Student: The target is a cytosolic protein from Bacillaceae: RRSCDMGLKEFFSNRTETSENHQVKELRTRYYKTTKTQAMKVVKEMLEQEPRITLLDVSEDRGEINAEFIKPKRAYLVVNIITVFPYRTAIDFAIITKTSLPMDFGYSKKETLALYERLDKHLEFVGTSLSEKEQV

The starting minibinder is: MSERRRVYREASREADRKFREVIGDTPEAIALYMRIKKALGRIYFDPEKPESLRRLFKALNRSSDLKYLERAVEEAEQ

Every structure and outcome here is a prediction, with no binding measurements behind it.

What does Arg42Ile do in the binder?

Tutor: It ranks lower. Arg42, on helix 2, forms a salt bridge with target Glu17 and lies against target Arg15 despite their like charges. Isoleucine is shorter and uncharged, and the variant has no reliable placement.

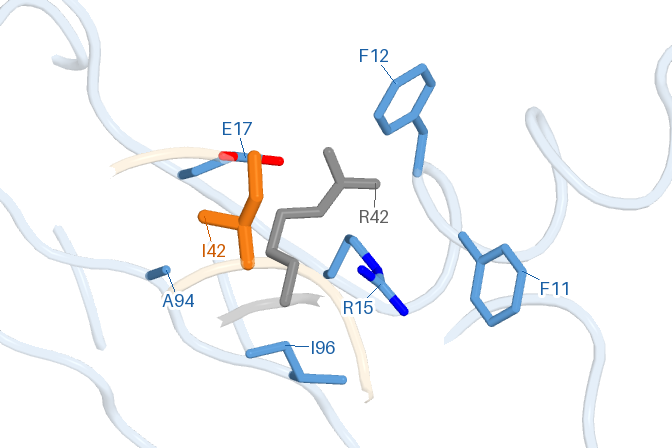
Arg42Ile on the parent's pose near target Arg15, Glu17 and Ile96, with the old side chain gray, the new one orange and target residues blue. Throughout, dashed lines are the polar contacts of just the one model drawn; the description keeps to bonds found in a majority of the models.

Student: And Arg42Ala?

Tutor: That also ranks lower, with an uncertain pose. Since a small side chain fails too, isoleucine's branching is probably not the whole problem.

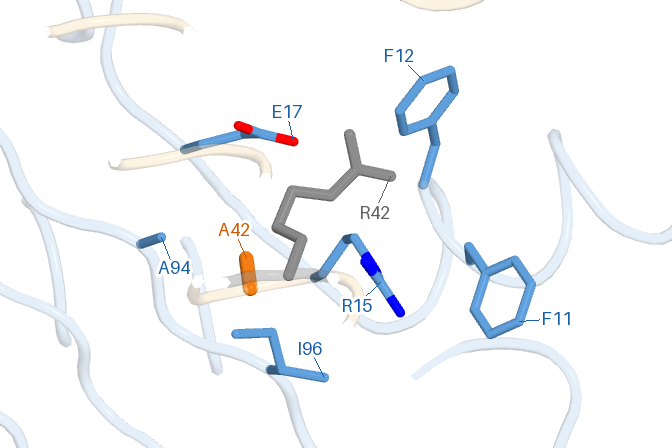
Arg42Ala on the parent's pose near target Arg15 and Glu17.

Student: What about Tyr33Trp with Arg42Ile?

Tutor: The pair is predicted to weaken binding. Binder Tyr33 rests on target Ile82, but tryptophan's contacts cannot be read reliably here. Arg42Ile already ranks lower alone, so this says little about tryptophan.

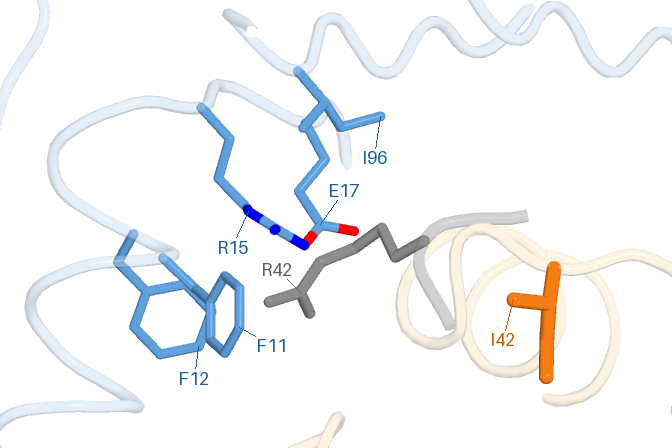
Arg42Ile from the paired variant, on the parent's pose near target Arg15 and Glu17.

Student: Tyr8Ile with Lys38Tyr?

Tutor: This variant ranks lower. Binder Tyr8, on helix 1, only grazes target Glu64 and Asn66, while Lys38 lies against target Glu17 and Thr18 and hydrogen-bonds to the latter's backbone. No dependable pose remains. Losing lysine beside an acidic residue may matter, but neither substitution is isolated.

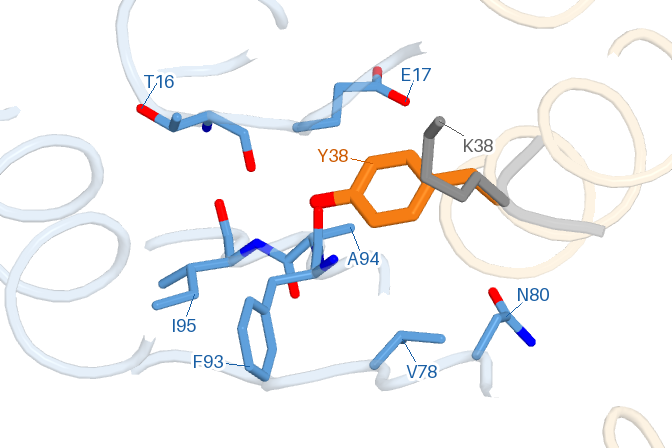
Lys38Tyr on the parent's pose near target Glu17, Asn80 and Ala94.

Student: How does Met34Phe fare?

Tutor: Predicted binding weakens. Binder Met34 nestles against target Glu20, Ile82 and Ala90. With phenylalanine the placement becomes doubtful, perhaps because a broad, rigid ring fits poorly there.

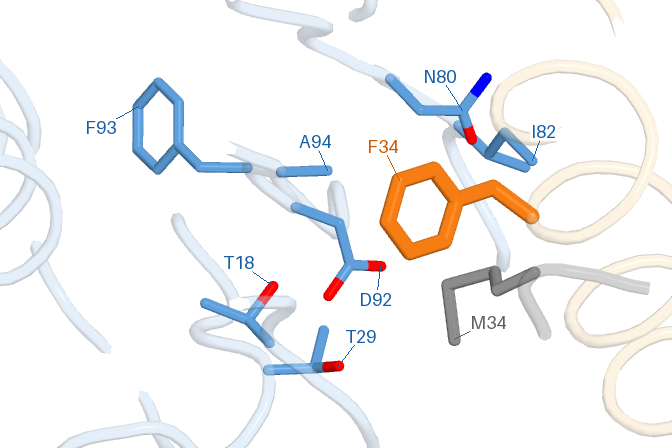
Met34Phe near target Thr18, Ile82 and Asp92.

Student: Tyr8Gly with Phe45Met?

Tutor: The ranking is essentially unchanged, so the starting design remains the parent. Gly8 has no lasting target contact, while Met45 keeps phenylalanine's contacts with target Tyr76 and Val78 and adds Asn66. Binder Lys37 trades packing on target Glu64 for Ile82, and binder Met34 leaves target Glu20. Gains and losses may cancel.

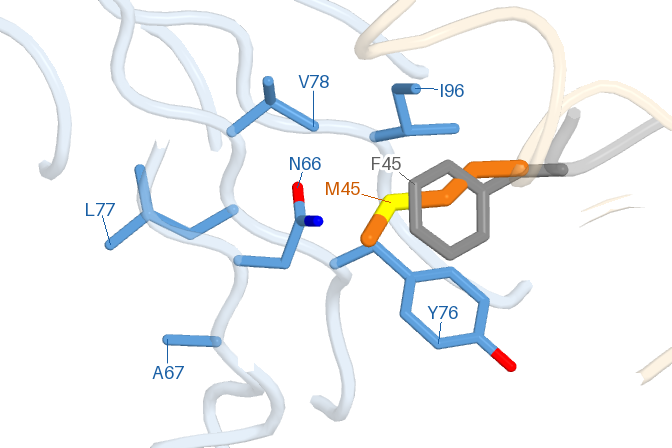
Phe45Met near target Asn66, Tyr76 and Val78.

Student: Tyr33Trp with Met34Leu?

Tutor: Together they are predicted to strengthen binding greatly, and this variant becomes the parent. Trp33 still meets target Ile82, and Leu34 keeps methionine's partners. Elsewhere, binder Arg13 gains a salt bridge to target Asp61 and contact with Arg62, and binder Ile30 reaches target Phe85. A larger ring beside a compact aliphatic side chain may seat the helix better, though neither earns the credit alone.

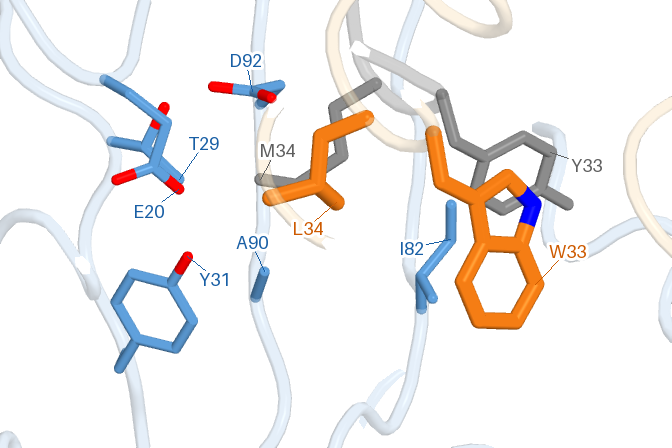
Tyr33Trp and Met34Leu near target Glu20, Ile82 and Ala90.

Student: What happens with Ile43Leu?

Tutor: It ranks higher and is carried forward. Neither side chain touches the target consistently. Binder Tyr8 loses a hydrogen bond to target Glu64, and binder Arg42 stops packing against target Glu17, so contacts do not explain the gain. Leucine's greater preference for helices might.

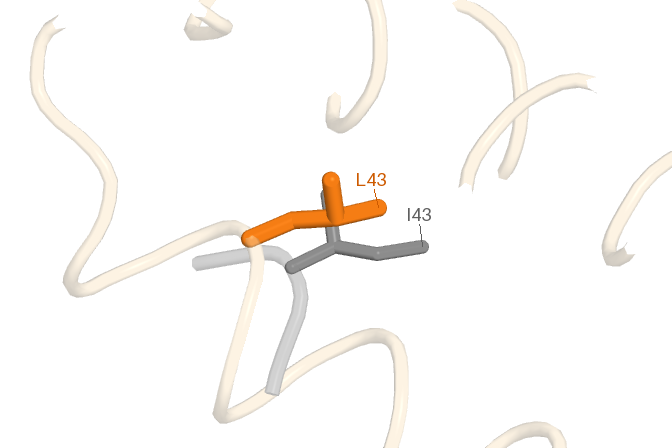
Ile43Leu, with no target residue close enough to be drawn.

Student: Tyr8Phe with Ala31Arg?

Tutor: This pair ranks far lower and has no trustworthy pose. In the parent, Tyr8 leans on target Glu64 and Ala31 on target Glu20. Arginine might complement that glutamate's charge, yet be too large for the space. The lost tyrosine hydroxyl could also contribute.

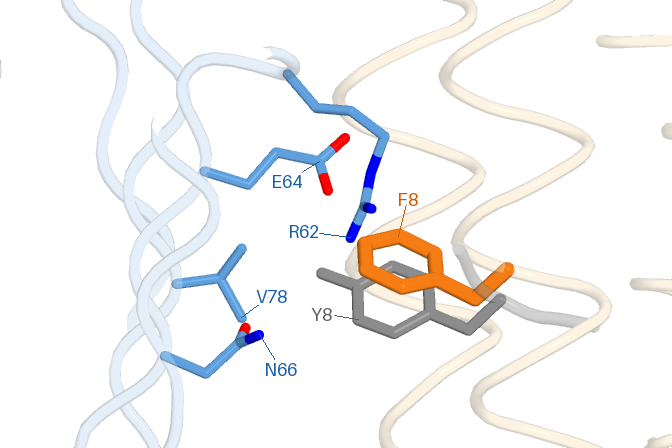
Tyr8Phe near target Arg62, Glu64 and Asn66.

Student: And Lys37Thr?

Tutor: It is predicted to weaken binding sharply. Binder Lys37 makes a salt bridge with target Glu64, hydrogen-bonds to the backbone of Arg62 and lies along Ile82. Threonine has neither that reach nor that charge, which plausibly explains why no clear pose emerges.

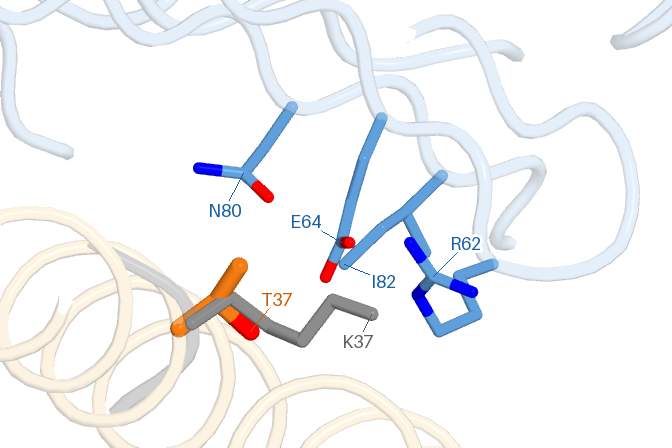
Lys37Thr on the parent's pose near target Arg62, Glu64 and Ile82.

Student: What does Arg42Gln do?

Tutor: It ranks much lower. Glutamine touches and hydrogen-bonds to target Glu17, but gives up arginine's salt bridge there and its packing against target Arg15 and Ile96. Binder Tyr8 regains its hydrogen bond, while binder Arg13 and Asp25 lose contact with target Arg62 and Phe85, respectively. Polarity alone seems insufficient at position 42.

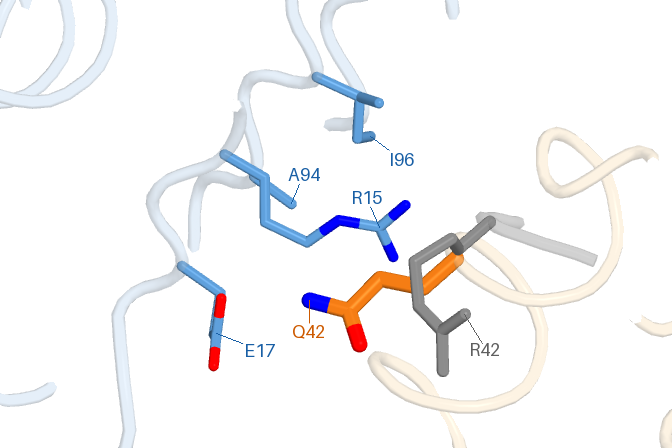
Arg42Gln near target Arg15, Glu17 and Ile96.

Student: Tyr8Trp with Lys37Pro?

Tutor: Predicted binding is far weaker, and the placement is unresolved. Proline removes the lysine's charge and reach and tends to disrupt helices. That could suffice, although the bulkier binder Trp8 near target Glu64 cannot be judged separately.

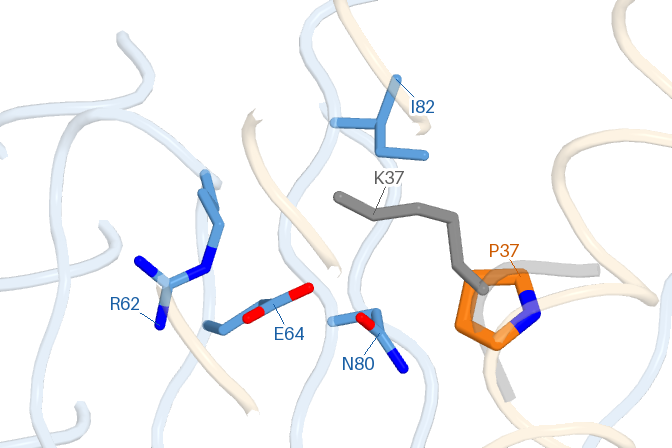
Lys37Pro on the parent's pose near target Arg62, Glu64 and Ile82.

Student: Ile30Phe with Arg42Met?

Tutor: This variant falls far down the ranking, without a credible pose. Binder Ile30 touches target Val84, where a ring may crowd the fit. Methionine offers a long chain at position 42 but lacks arginine's charged tip. Either change could be responsible.

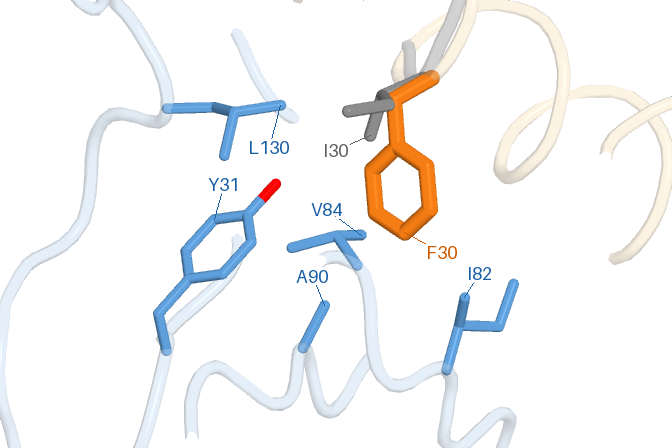
Ile30Phe on the parent's pose near target Ile82, Val84 and Leu130.

Student: How about Phe45Leu?

Tutor: It is predicted to strengthen binding and becomes the parent. Binder Phe45 contacts target Leu56, Asn66, Tyr76 and Val78. Leucine keeps Asn66 and Tyr76 and adds a backbone hydrogen bond with Tyr76, perhaps because its smaller size allows a closer approach. Binder Leu34 gains contact with target Asp92, and binder Tyr8 and Lys37 gain a hydrogen bond and packing, respectively, with target Glu64. Binder Arg42 loses its salt bridge to target Glu17, so that bridge is unlikely to be arginine's whole value.

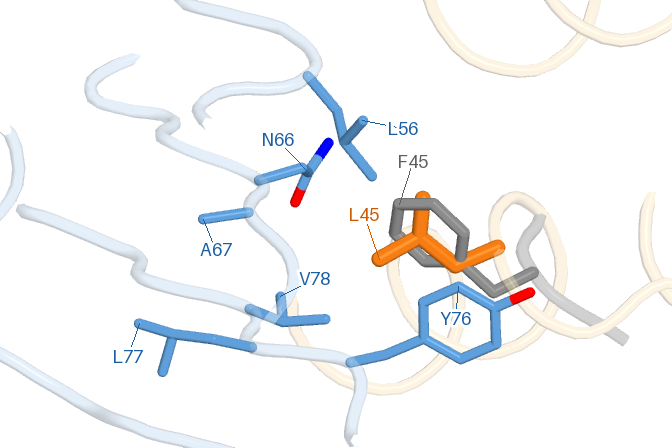
Phe45Leu near target Leu56, Asn66, Tyr76 and Val78.

Student: And Arg20Trp?

Tutor: It ranks far lower. Binder Arg20, on helix 1, sits near the like-charged target Lys36, so removing its charge might seem helpful. Yet tryptophan leaves the pose uncertain, and the contacts do not say why.

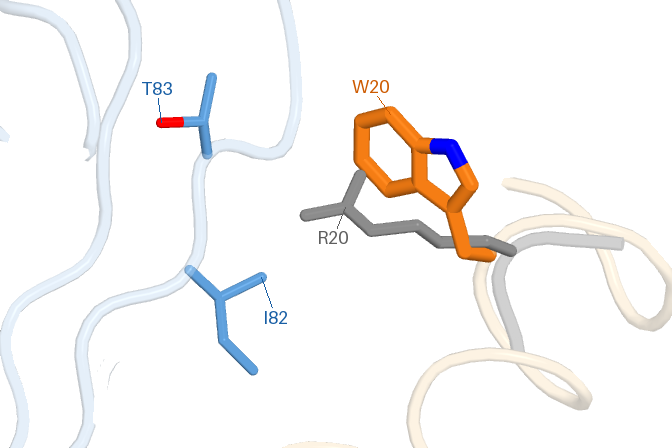
Arg20Trp on the parent's pose near target Ile82 and Thr83.

Student: What about Leu45Lys?

Tutor: A large weakening of binding is predicted, with no settled placement. Binder Leu45 sits against target Asn66 and Tyr76. Phenylalanine, methionine and leucine all find a place there, suggesting that this spot prefers a nonpolar side chain to a charged one.

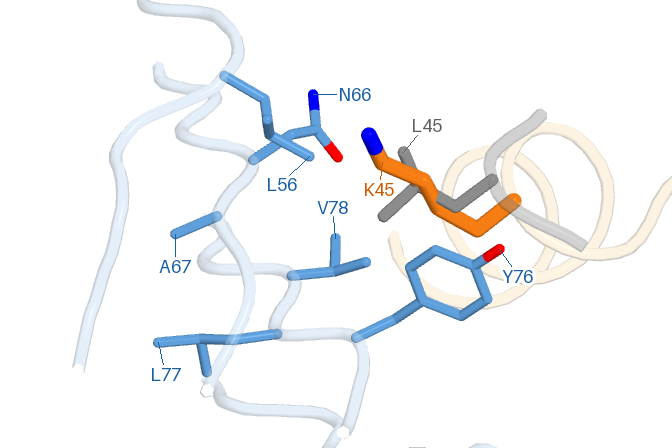
Leu45Lys near target Asn66, Tyr76 and Val78.

Student: And Ala31Tyr?

Tutor: It ranks much lower, and its pose is unreliable. Binder Ala31 lies against target Glu20, probably with little room to spare. Crowding would also fit the earlier variant containing Ala31Arg.

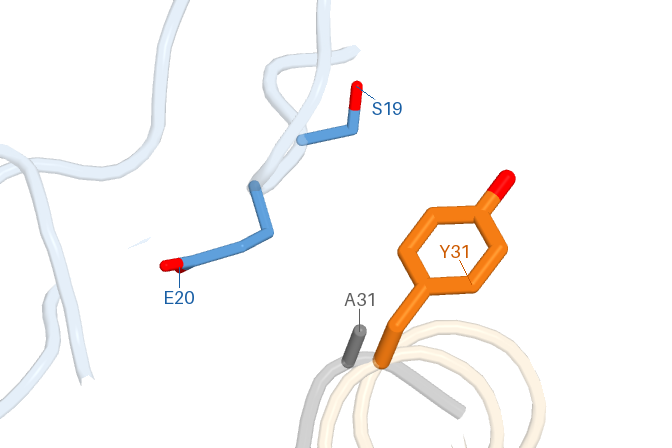
Ala31Tyr near target Ser19 and Glu20.

Student: Which design is best overall?

Tutor: The one combining Tyr33Trp, Met34Leu, Ile43Leu and Phe45Leu. It ranks far above the start and has a confidently predicted interface: MSERRRVYREASREADRKFREVIGDTPEAIALWLRIKKALGRLYLDPEKPESLRRLFKALNRSSDLKYLERAVEEAEQ

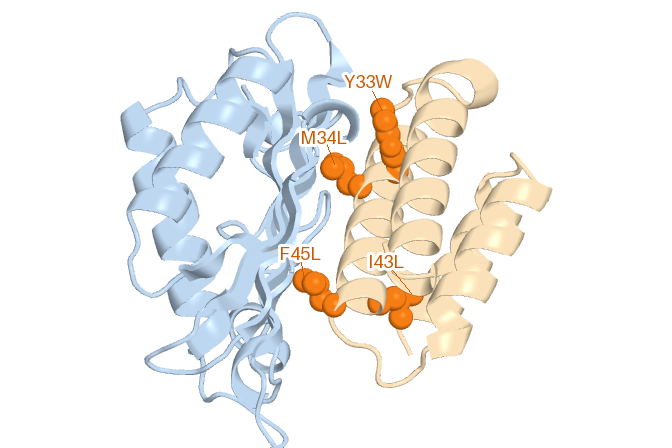
The final complex, with the target pale blue, the binder pale orange and side chains that differ from the start as orange spheres.

Student: What does this target want from a binder?

Tutor: The predictions favor a helix 2 that presents both nonpolar and long, basic side chains. Binder Ile30 covers target Val84 and Leu130, while Trp33 and Leu34, favored as a pair, cover target Ile82. Leucine is preferred at binder position 45, against target Tyr76, and at 43, away from the target. Binder position 31 appears best kept small.

They also favor keeping binder Lys37 for target Glu64 and binder Arg42 against target Arg15 and Ile96. Binder Lys38 ends up in a salt bridge with target Asp92, though it is never varied alone. On helix 1, Arg5 and Arg13 pair with target Asp57 and Asp61, and Tyr8 and Ser12 hydrogen-bond to target Glu64.

The predictions disfavor shortening or neutralizing binder residues 37 and 42, placing aromatic rings at 20, 31 or 34, and putting lysine at 45. Nearby like charges alone are a poor reason to replace an arginine here.